Side-chain swaps in a minibinder against a bacterial Imm-5-like protein

A phenylalanine stood out from one helix of the target, a bacterial Imm-5-like domain-containing protein, on a largely helical surface rich in histidine and arginine. A 63-residue minibinder was modelled against this surface and varied one swap at a time. Nothing was measured in an experiment, and every structure and binding effect here was a computed prediction.

Target sequence: MEKPKIKILDNSVLRAELFELTKNVSQIQLANWAMNCAKHILNLSPIEINLNVVNLGFQTNILWQNQNATVHEVRQIGFKIHEEARNTENEIAKNVLRTIGQAVAVGHMKEHAMVCSDYAIKTIQLHSENNLETITSERQWQIDELKKILNEKI

Starting binder sequence: NDGLTPEEQIESMERQVDRRHRTGSVSPRFRRRLDTIAYDASASDDAAKIRAAFDEFNRLLAQ

Computed backbone of the complex, before any changes:
């Protein structure tokens, strides 16, 4: 996804670099990476989120990666996570849930990985009160994490 | 004109996609297109965006 689907304060140079890196990564590797992006910002929620649905989402993603869940099952839990986000009034918690919903959706379409990363940046933006330095650090972390996955060849 | 809330619009699309997955009644490519519209709507808080997605979804089904 060359342009973000959501409005975010970002480091556009690092986002462009990240986007190019994602082209060299398998859908399974992107699903794993997107989960890592979501986990990295999970604890930024200032309120409790529904961990049962979140953990089921992560479990379903792992099962899909191992050919033990269908695309349909991935989609079903993704819809449920996004429903939780719509019903969440705290903007940080909402964007944590949106990040997770997009991470799970990578099993359906690999394009959700970049959308997941953008929601993670939105979460950082909100939590840091628009601190561009903190946002830049998170984008660099996303790049570094993806490079680690590329170097962990199986 | 249907009087549906954004939540009901999303639920309607989800049910329609789920039914077509179960029955195999449309091509994989068309099913994927419907899936994308429904999922992107489900990820939105914008009622106007959800309505636009719902209208496009139903327009495609009417073809």
């Amino acid at each position: 996804m060359e342009k973000p689907k959501i409005k975010i304060l970002d480091n556009s140079v690092l986002r462009a670099e990240l986007f190019e890196l994602t082209k060299n990564v398998s859908q399974i590797q992107l699903a794993n990476w997107a989960m890592n992006c979501a986990k990295h910002i999970l604890n930024l929620s200032p309120i409790e989120i529904n961990l049962n649905v979140v953990n089921l989402g992560f479990q379903t993603n792992i099962l899909w990666q191992n050919q033990n869940a269908t695309v349909h099952e991935v989609r079903q839990i993704g819809f449920k996570i996004h429903e939780e986000a719509r019903n969440t009034e705290n903007e940080i918690a909402k964007n944590v849930l949106r990040t997770i919903g997009q991470a799970v959706a990578v099993g359906h379409m690999k394009e959700h990985a970049m959308v997941c990363s953008d929601y993670a940046i939105k979460t950082i933006q909100l939590h840091s009160e628009n601190n561009l330095e903190t946002i830049t650090s998170e984008r660099q972390w996303q790049i570094d994490e993806l490079k680690k996955i590329l170097n962990e060849k199986i | 004109n249907d009087g549906l809330t954004p939540e009901e619009q999303i639920e309607s699309m989800e049910r329609q996609v789920d039914r077509r997955h179960r029955t195999g009644s449309v091509s994989p490519r068309f099913r994927r297109r419907l899936d994308t519209i429904a999922y992107d709507a489900s990820a939105s808080d914008d009622a106007a965006k959800i309505r636009a997605a719902f209208d496009e979804f139903n327009r495609l089904l009417a073809q």

In the starting model, the binder's first two helices lay across that phenylalanine, target F79, and binder D45 reached from a loop to pair with target K94 and R98. Each round was compared with the parent, meaning the best design up to that point.

Round 1 swapped R to M at position 32, in the binder's second helix, where the arginine had rested against target M109. Predicted binding was essentially unchanged, and the parent was kept. The methionine leaned on target H108 instead, and binder D40 lost its salt bridge to target K5. One long, flexible side chain seemed to serve about as well as another here, charged or not.

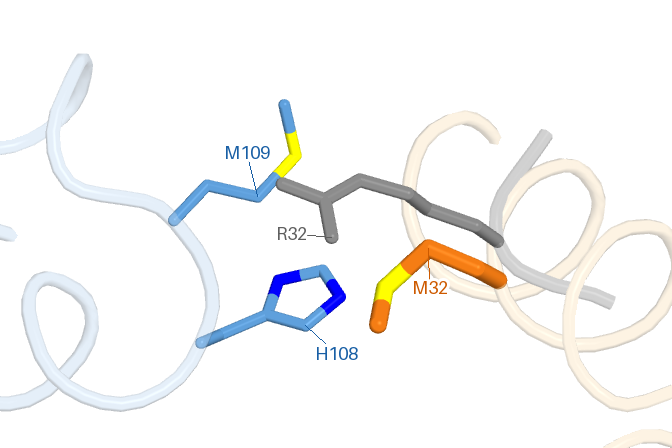
R to M at position 32 near target H108 and M109, with the old side chain in gray, the new one in orange and target residues in blue. These views use one predicted model apiece and draw its polar contacts as dashes; a bond that most other predictions lack is treated as absent in the text.

Round 2 tried S to H at position 42, late in the second helix. The serine had touched target F79, while its backbone hydrogen-bonded to target R86 and R98. The variant was predicted to bind worse and was dropped. It could not be placed reliably, so its contacts were unknown, but a ring may have been too bulky where the backbone ran so close to the target.

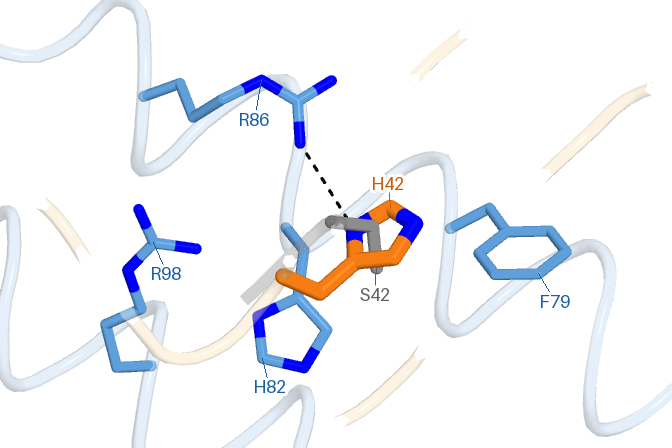
S to H at position 42, with target F79, H82, R86 and R98.

In round 3 the swap was Y to F at position 39, in the second helix. The tyrosine had nestled among target G78, F79, H82, A105 and H112, with hydrogen bonds to H82 and the backbone of G101. Removing its hydroxyl was predicted to be harmless, though it brought no gain and the tyrosine stayed. Phenylalanine kept the packing without the hydrogen bonds, suggesting that the ring did most of the work in this parent.

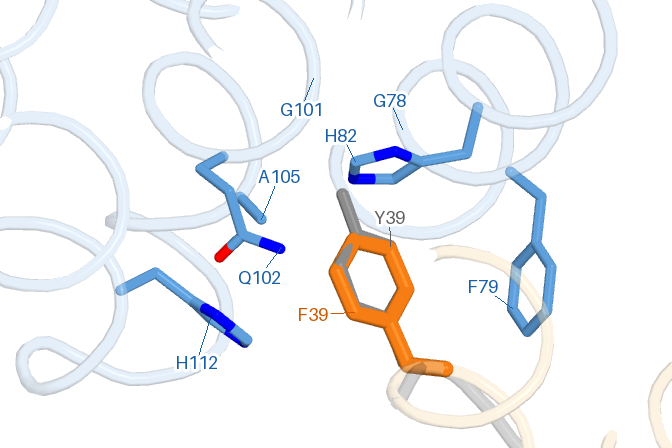
Y to F at position 39, among target G78, F79, H82, G101, A105 and H112.

Round 4 changed H to S at position 21, where the first-helix histidine had only grazed target H72 and R75. The variant was predicted to bind about as well as the parent and was not adopted. Serine made no lasting contact, while binder I10 met target F79 and binder D18 paired with target R75. There was probably little to lose at such a peripheral position.

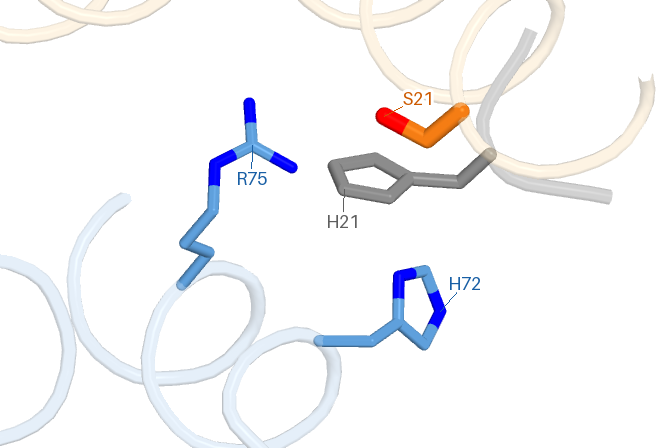
H to S at position 21, beside target H72 and R75.

Round 5 swapped R to H at position 32, again replacing the arginine that lay against target M109. Predicted binding was improved, and this variant became the parent. Histidine kept the M109 contact, binder Y39 gained contact with target R75, and binder E11 no longer sat close to the like-charged target E83. Since methionine had also removed the charge without benefit, the compact ring may have been what let the helices settle more favorably.

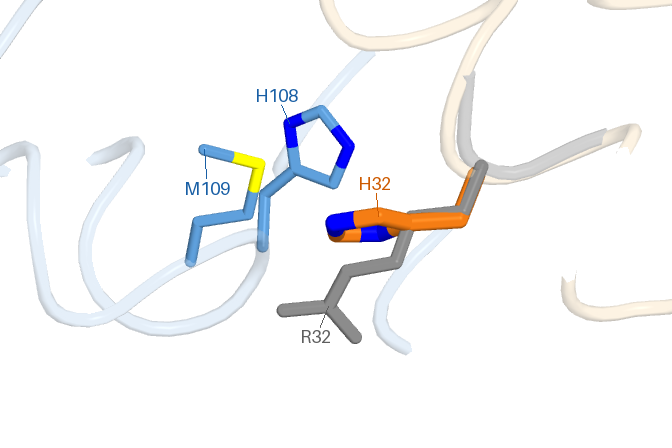
R to H at position 32, beside target H108 and M109.

Round 6 made the swap Y to N at position 39. In the new parent, the tyrosine had touched target R75 as well as its pocket around H82. The result was a far poorer predicted binder and was set aside. No trustworthy bound arrangement emerged, but a short, polar amide presumably could not fill the space an aromatic ring had occupied.

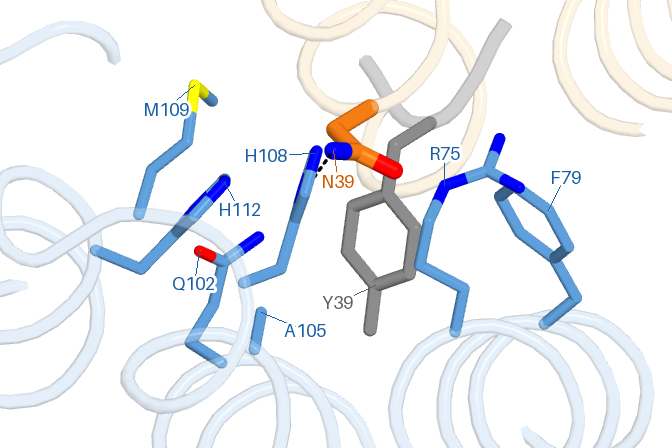
Y to N at position 39, with target R75, F79, A105, H108 and H112.

Round 7 turned to the first helix with V to Q at position 17, where the valine had sat against target R75 and F79. Predicted binding was sharply reduced, so valine stayed. The variant's placement was too uncertain to read contacts from. A small hydrophobic side chain likely suited the phenyl ring and the arginine's hydrocarbon stem better than a longer, polar one.

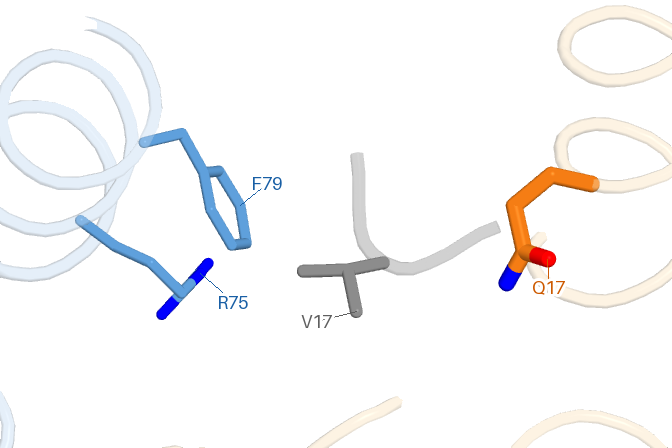
V to Q at position 17, overlaid on the parent's pose beside target R75 and F79.

Round 8 repeated Y to F at position 39, now with H32 in the binder. The tyrosine had still been hydrogen-bonded to target H82 and G101. This time the variant was predicted to bind worse, and it was dropped. The ring held its pocket but lost those bonds and the contact with target R75, while binder D35 gained a hydrogen bond to target H108. The value of the hydroxyl apparently depended on the rest of the binder.

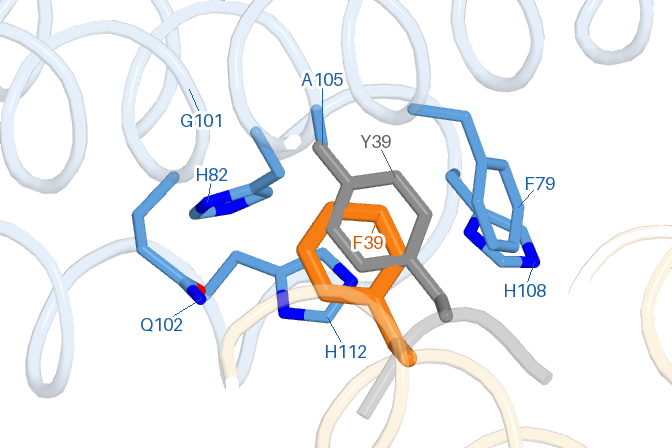
Y to F at position 39, with target F79, H82, G101, A105, H108 and H112.

Round 9 tried D to H at position 35, where the second-helix aspartate had lain against target R75 and formed a salt bridge with it. The swap was predicted to be harmful and was not kept. Histidine touched target R75, F79 and H108 and hydrogen-bonded to H108. However, the salt bridge was gone, binder R31 sat near the like-charged R75, and binder Y39 lost contact with that arginine. The added bulk may have disturbed its neighbors more than the new contacts could repay.

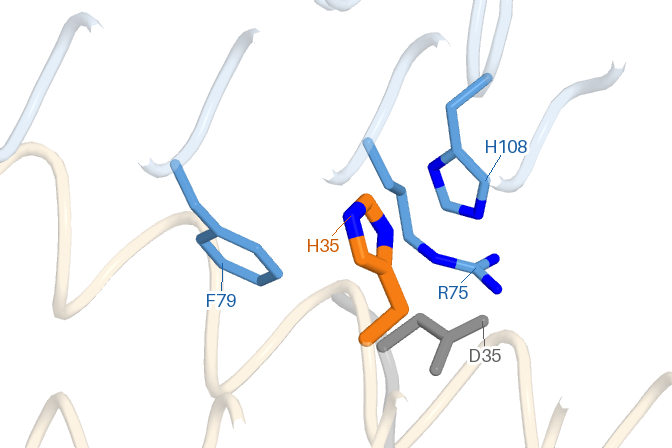
D to H at position 35, near target R75, F79 and H108.

In round 10 the swap was Y to S at position 39, replacing the ring that had lain among target F79, H82, A105 and H112. The variant was predicted to bind far worse, and the parent stood. Serine only brushed target H108, M109 and H112. Surrounding contacts shifted too, with binder E14 pairing with target R75 while binder H21 and T36 lost their packing on target H72 and M109. The vacated pocket was the likely cause.

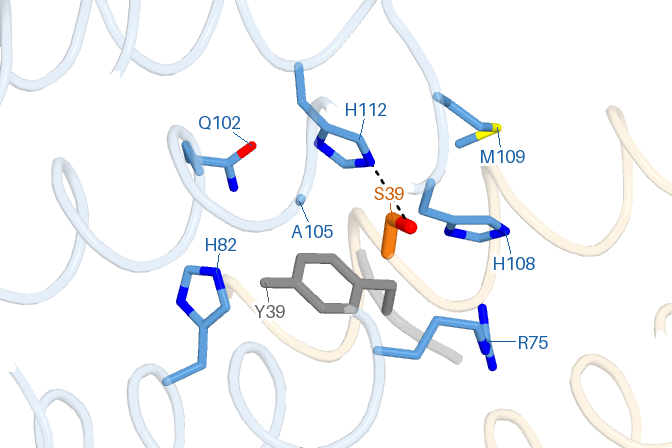
Y to S at position 39, with target R75, H82, A105, H108, M109 and H112.

Round 11 tested Y to H at position 39, putting a smaller ring where tyrosine had reached from target R75 to the backbone of G101. Predicted binding was reduced, and tyrosine was retained. Histidine still hydrogen-bonded to target H82 and touched H82, A105 and H112, but it missed R75, G78, F79 and G101. The penalty was milder than for asparagine or serine, consistent with a ring that partly filled the pocket.

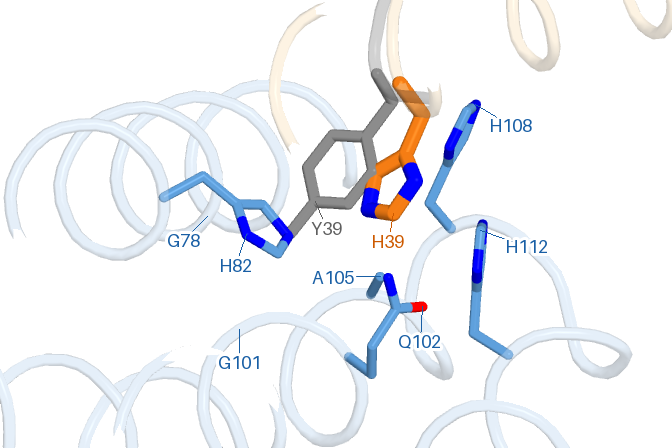
Y to H at position 39, among target G78, H82, G101, A105 and H112.

Round 12 reversed a charge in the first helix, E to K at position 11. The glutamate had no stable target contact in the parent, though it had been near target E83 in the starting model. This was a far better predicted binder and became the parent. Lysine formed a salt bridge with E83, and binder S42 gained a further hydrogen bond to target R86. Pairing with the acid probably outweighed the lysine's closeness to the positive R86.

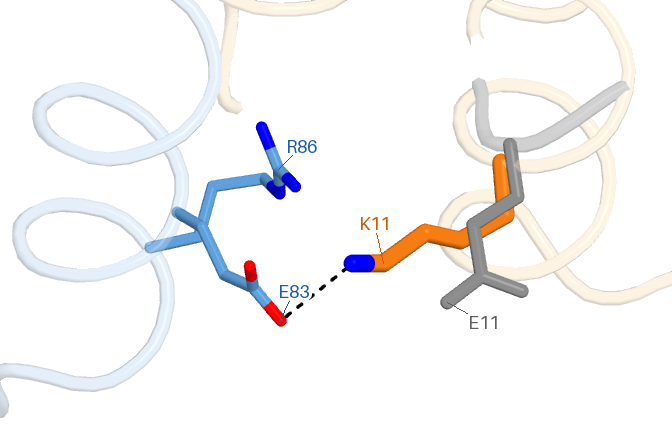
E to K at position 11, beside target E83 and R86.

Round 13 swapped E to W at position 14, one helical turn along, where the glutamate had rested on target F79. The swap was predicted to be very harmful and was discarded. Tryptophan spread over target R75, Q76 and F79, and binder H32 and A43 gained hydrogen bonds. Meanwhile binder V17 came off F79, D18 lost its packing against target H72, and S42 lost its new bond to target R86. The large ring may have pushed the binder out of a better fit.

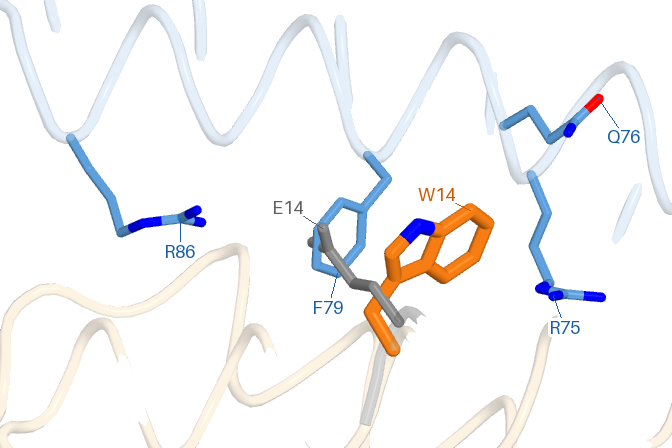
E to W at position 14, with target R75, Q76, F79 and R86.

Round 14 changed D to G at position 35, where the aspartate had still been paired with target R75. The variant was predicted to bind better and took over as parent. Glycine itself hardly reached the target, but binder H32 now lay against target H108 and hydrogen-bonded to its backbone, and binder T36 also bonded to H108. Taken with the histidine result at this position, that suggested room for the helix to approach was worth more than the salt bridge, despite glycine's usual cost to helix stability.

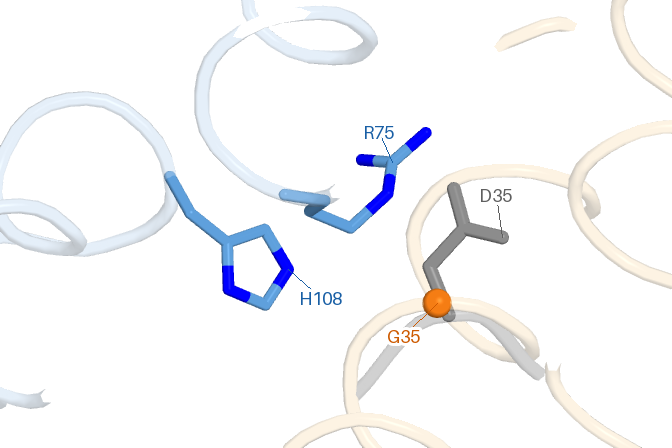
D to G at position 35, near target R75 and H108.

Round 15 tried D to E at position 40, where the second-helix aspartate had made only glancing contact with target K5 and H112. Predicted binding stayed about level, so the parent was kept. The longer side chain formed a salt bridge with K5, and the backbone of binder A43 bonded to target R98, while binder T36 lost its packing against target H108. These changes may have cancelled, or an ion pair with a target loop may have been worth little.

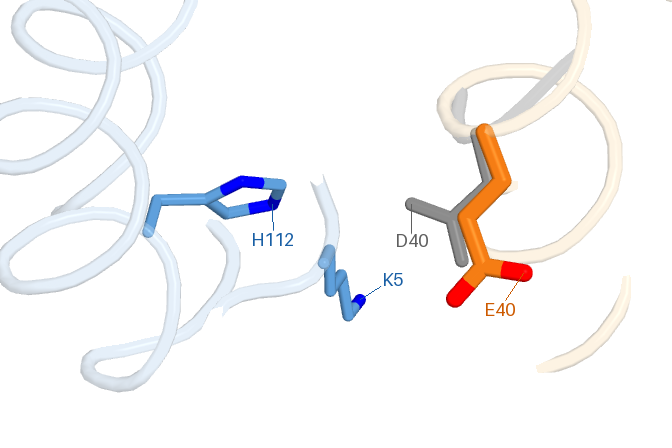
D to E at position 40, beside target K5 and H112.

Round 16 swapped S to D at position 42. The serine had touched target F79 and hydrogen-bonded to R86, alongside its backbone bonds to R86 and R98. Predicted binding was greatly reduced, and serine stayed. Aspartate kept the F79 and R98 contacts and made a salt bridge with R86, but the backbone bond to R86 disappeared, as did that arginine's salt bridge with binder E7. Like histidine, it probably disrupted an arrangement that suited a small, neutral residue.

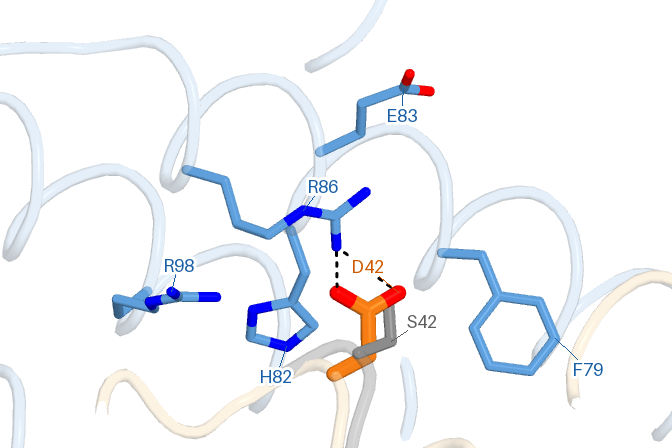
S to D at position 42, with target F79, H82, E83, R86 and R98.

The top-ranked design was the one from round 14, carrying E to K at position 11, R to H at position 32 and D to G at position 35. It was predicted to bind far better than the start, and its interface was modelled with confidence.

Final binder sequence: NDGLTPEEQIKSMERQVDRRHRTGSVSPRFRHRLGTIAYDASASDDAAKIRAAFDEFNRLLAQ

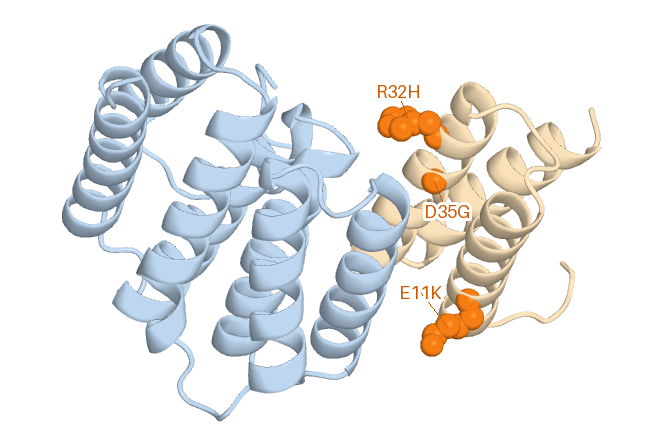
The whole final complex, with the target in pale blue, the binder in pale orange and side chains that differ from the start as orange spheres.

Overall, the predictions favored a binder anchored by a large aromatic ring at position 39, in the pocket formed by target G78, F79, H82, A105 and H112, with tyrosine the safest choice. On the first helix they favored a positive residue at 11 facing target E83, a compact hydrophobic one at 17, and glutamate over tryptophan at 14. On the second they favored histidine at 32 and glycine at 35, beside target H108, and a small, neutral serine at 42. Binder E7 and D45 supplied salt bridges to target R86, K94 and R98, though neither was varied, while positions 21 and 40 tolerated the swaps tried.

The predictions disfavored small or polar replacements at 39, a longer polar side chain at 17, bulky rings at 14, 35 or 42, and an acid at 42 competing for target R86. Added contacts tended not to help when they displaced those already in place.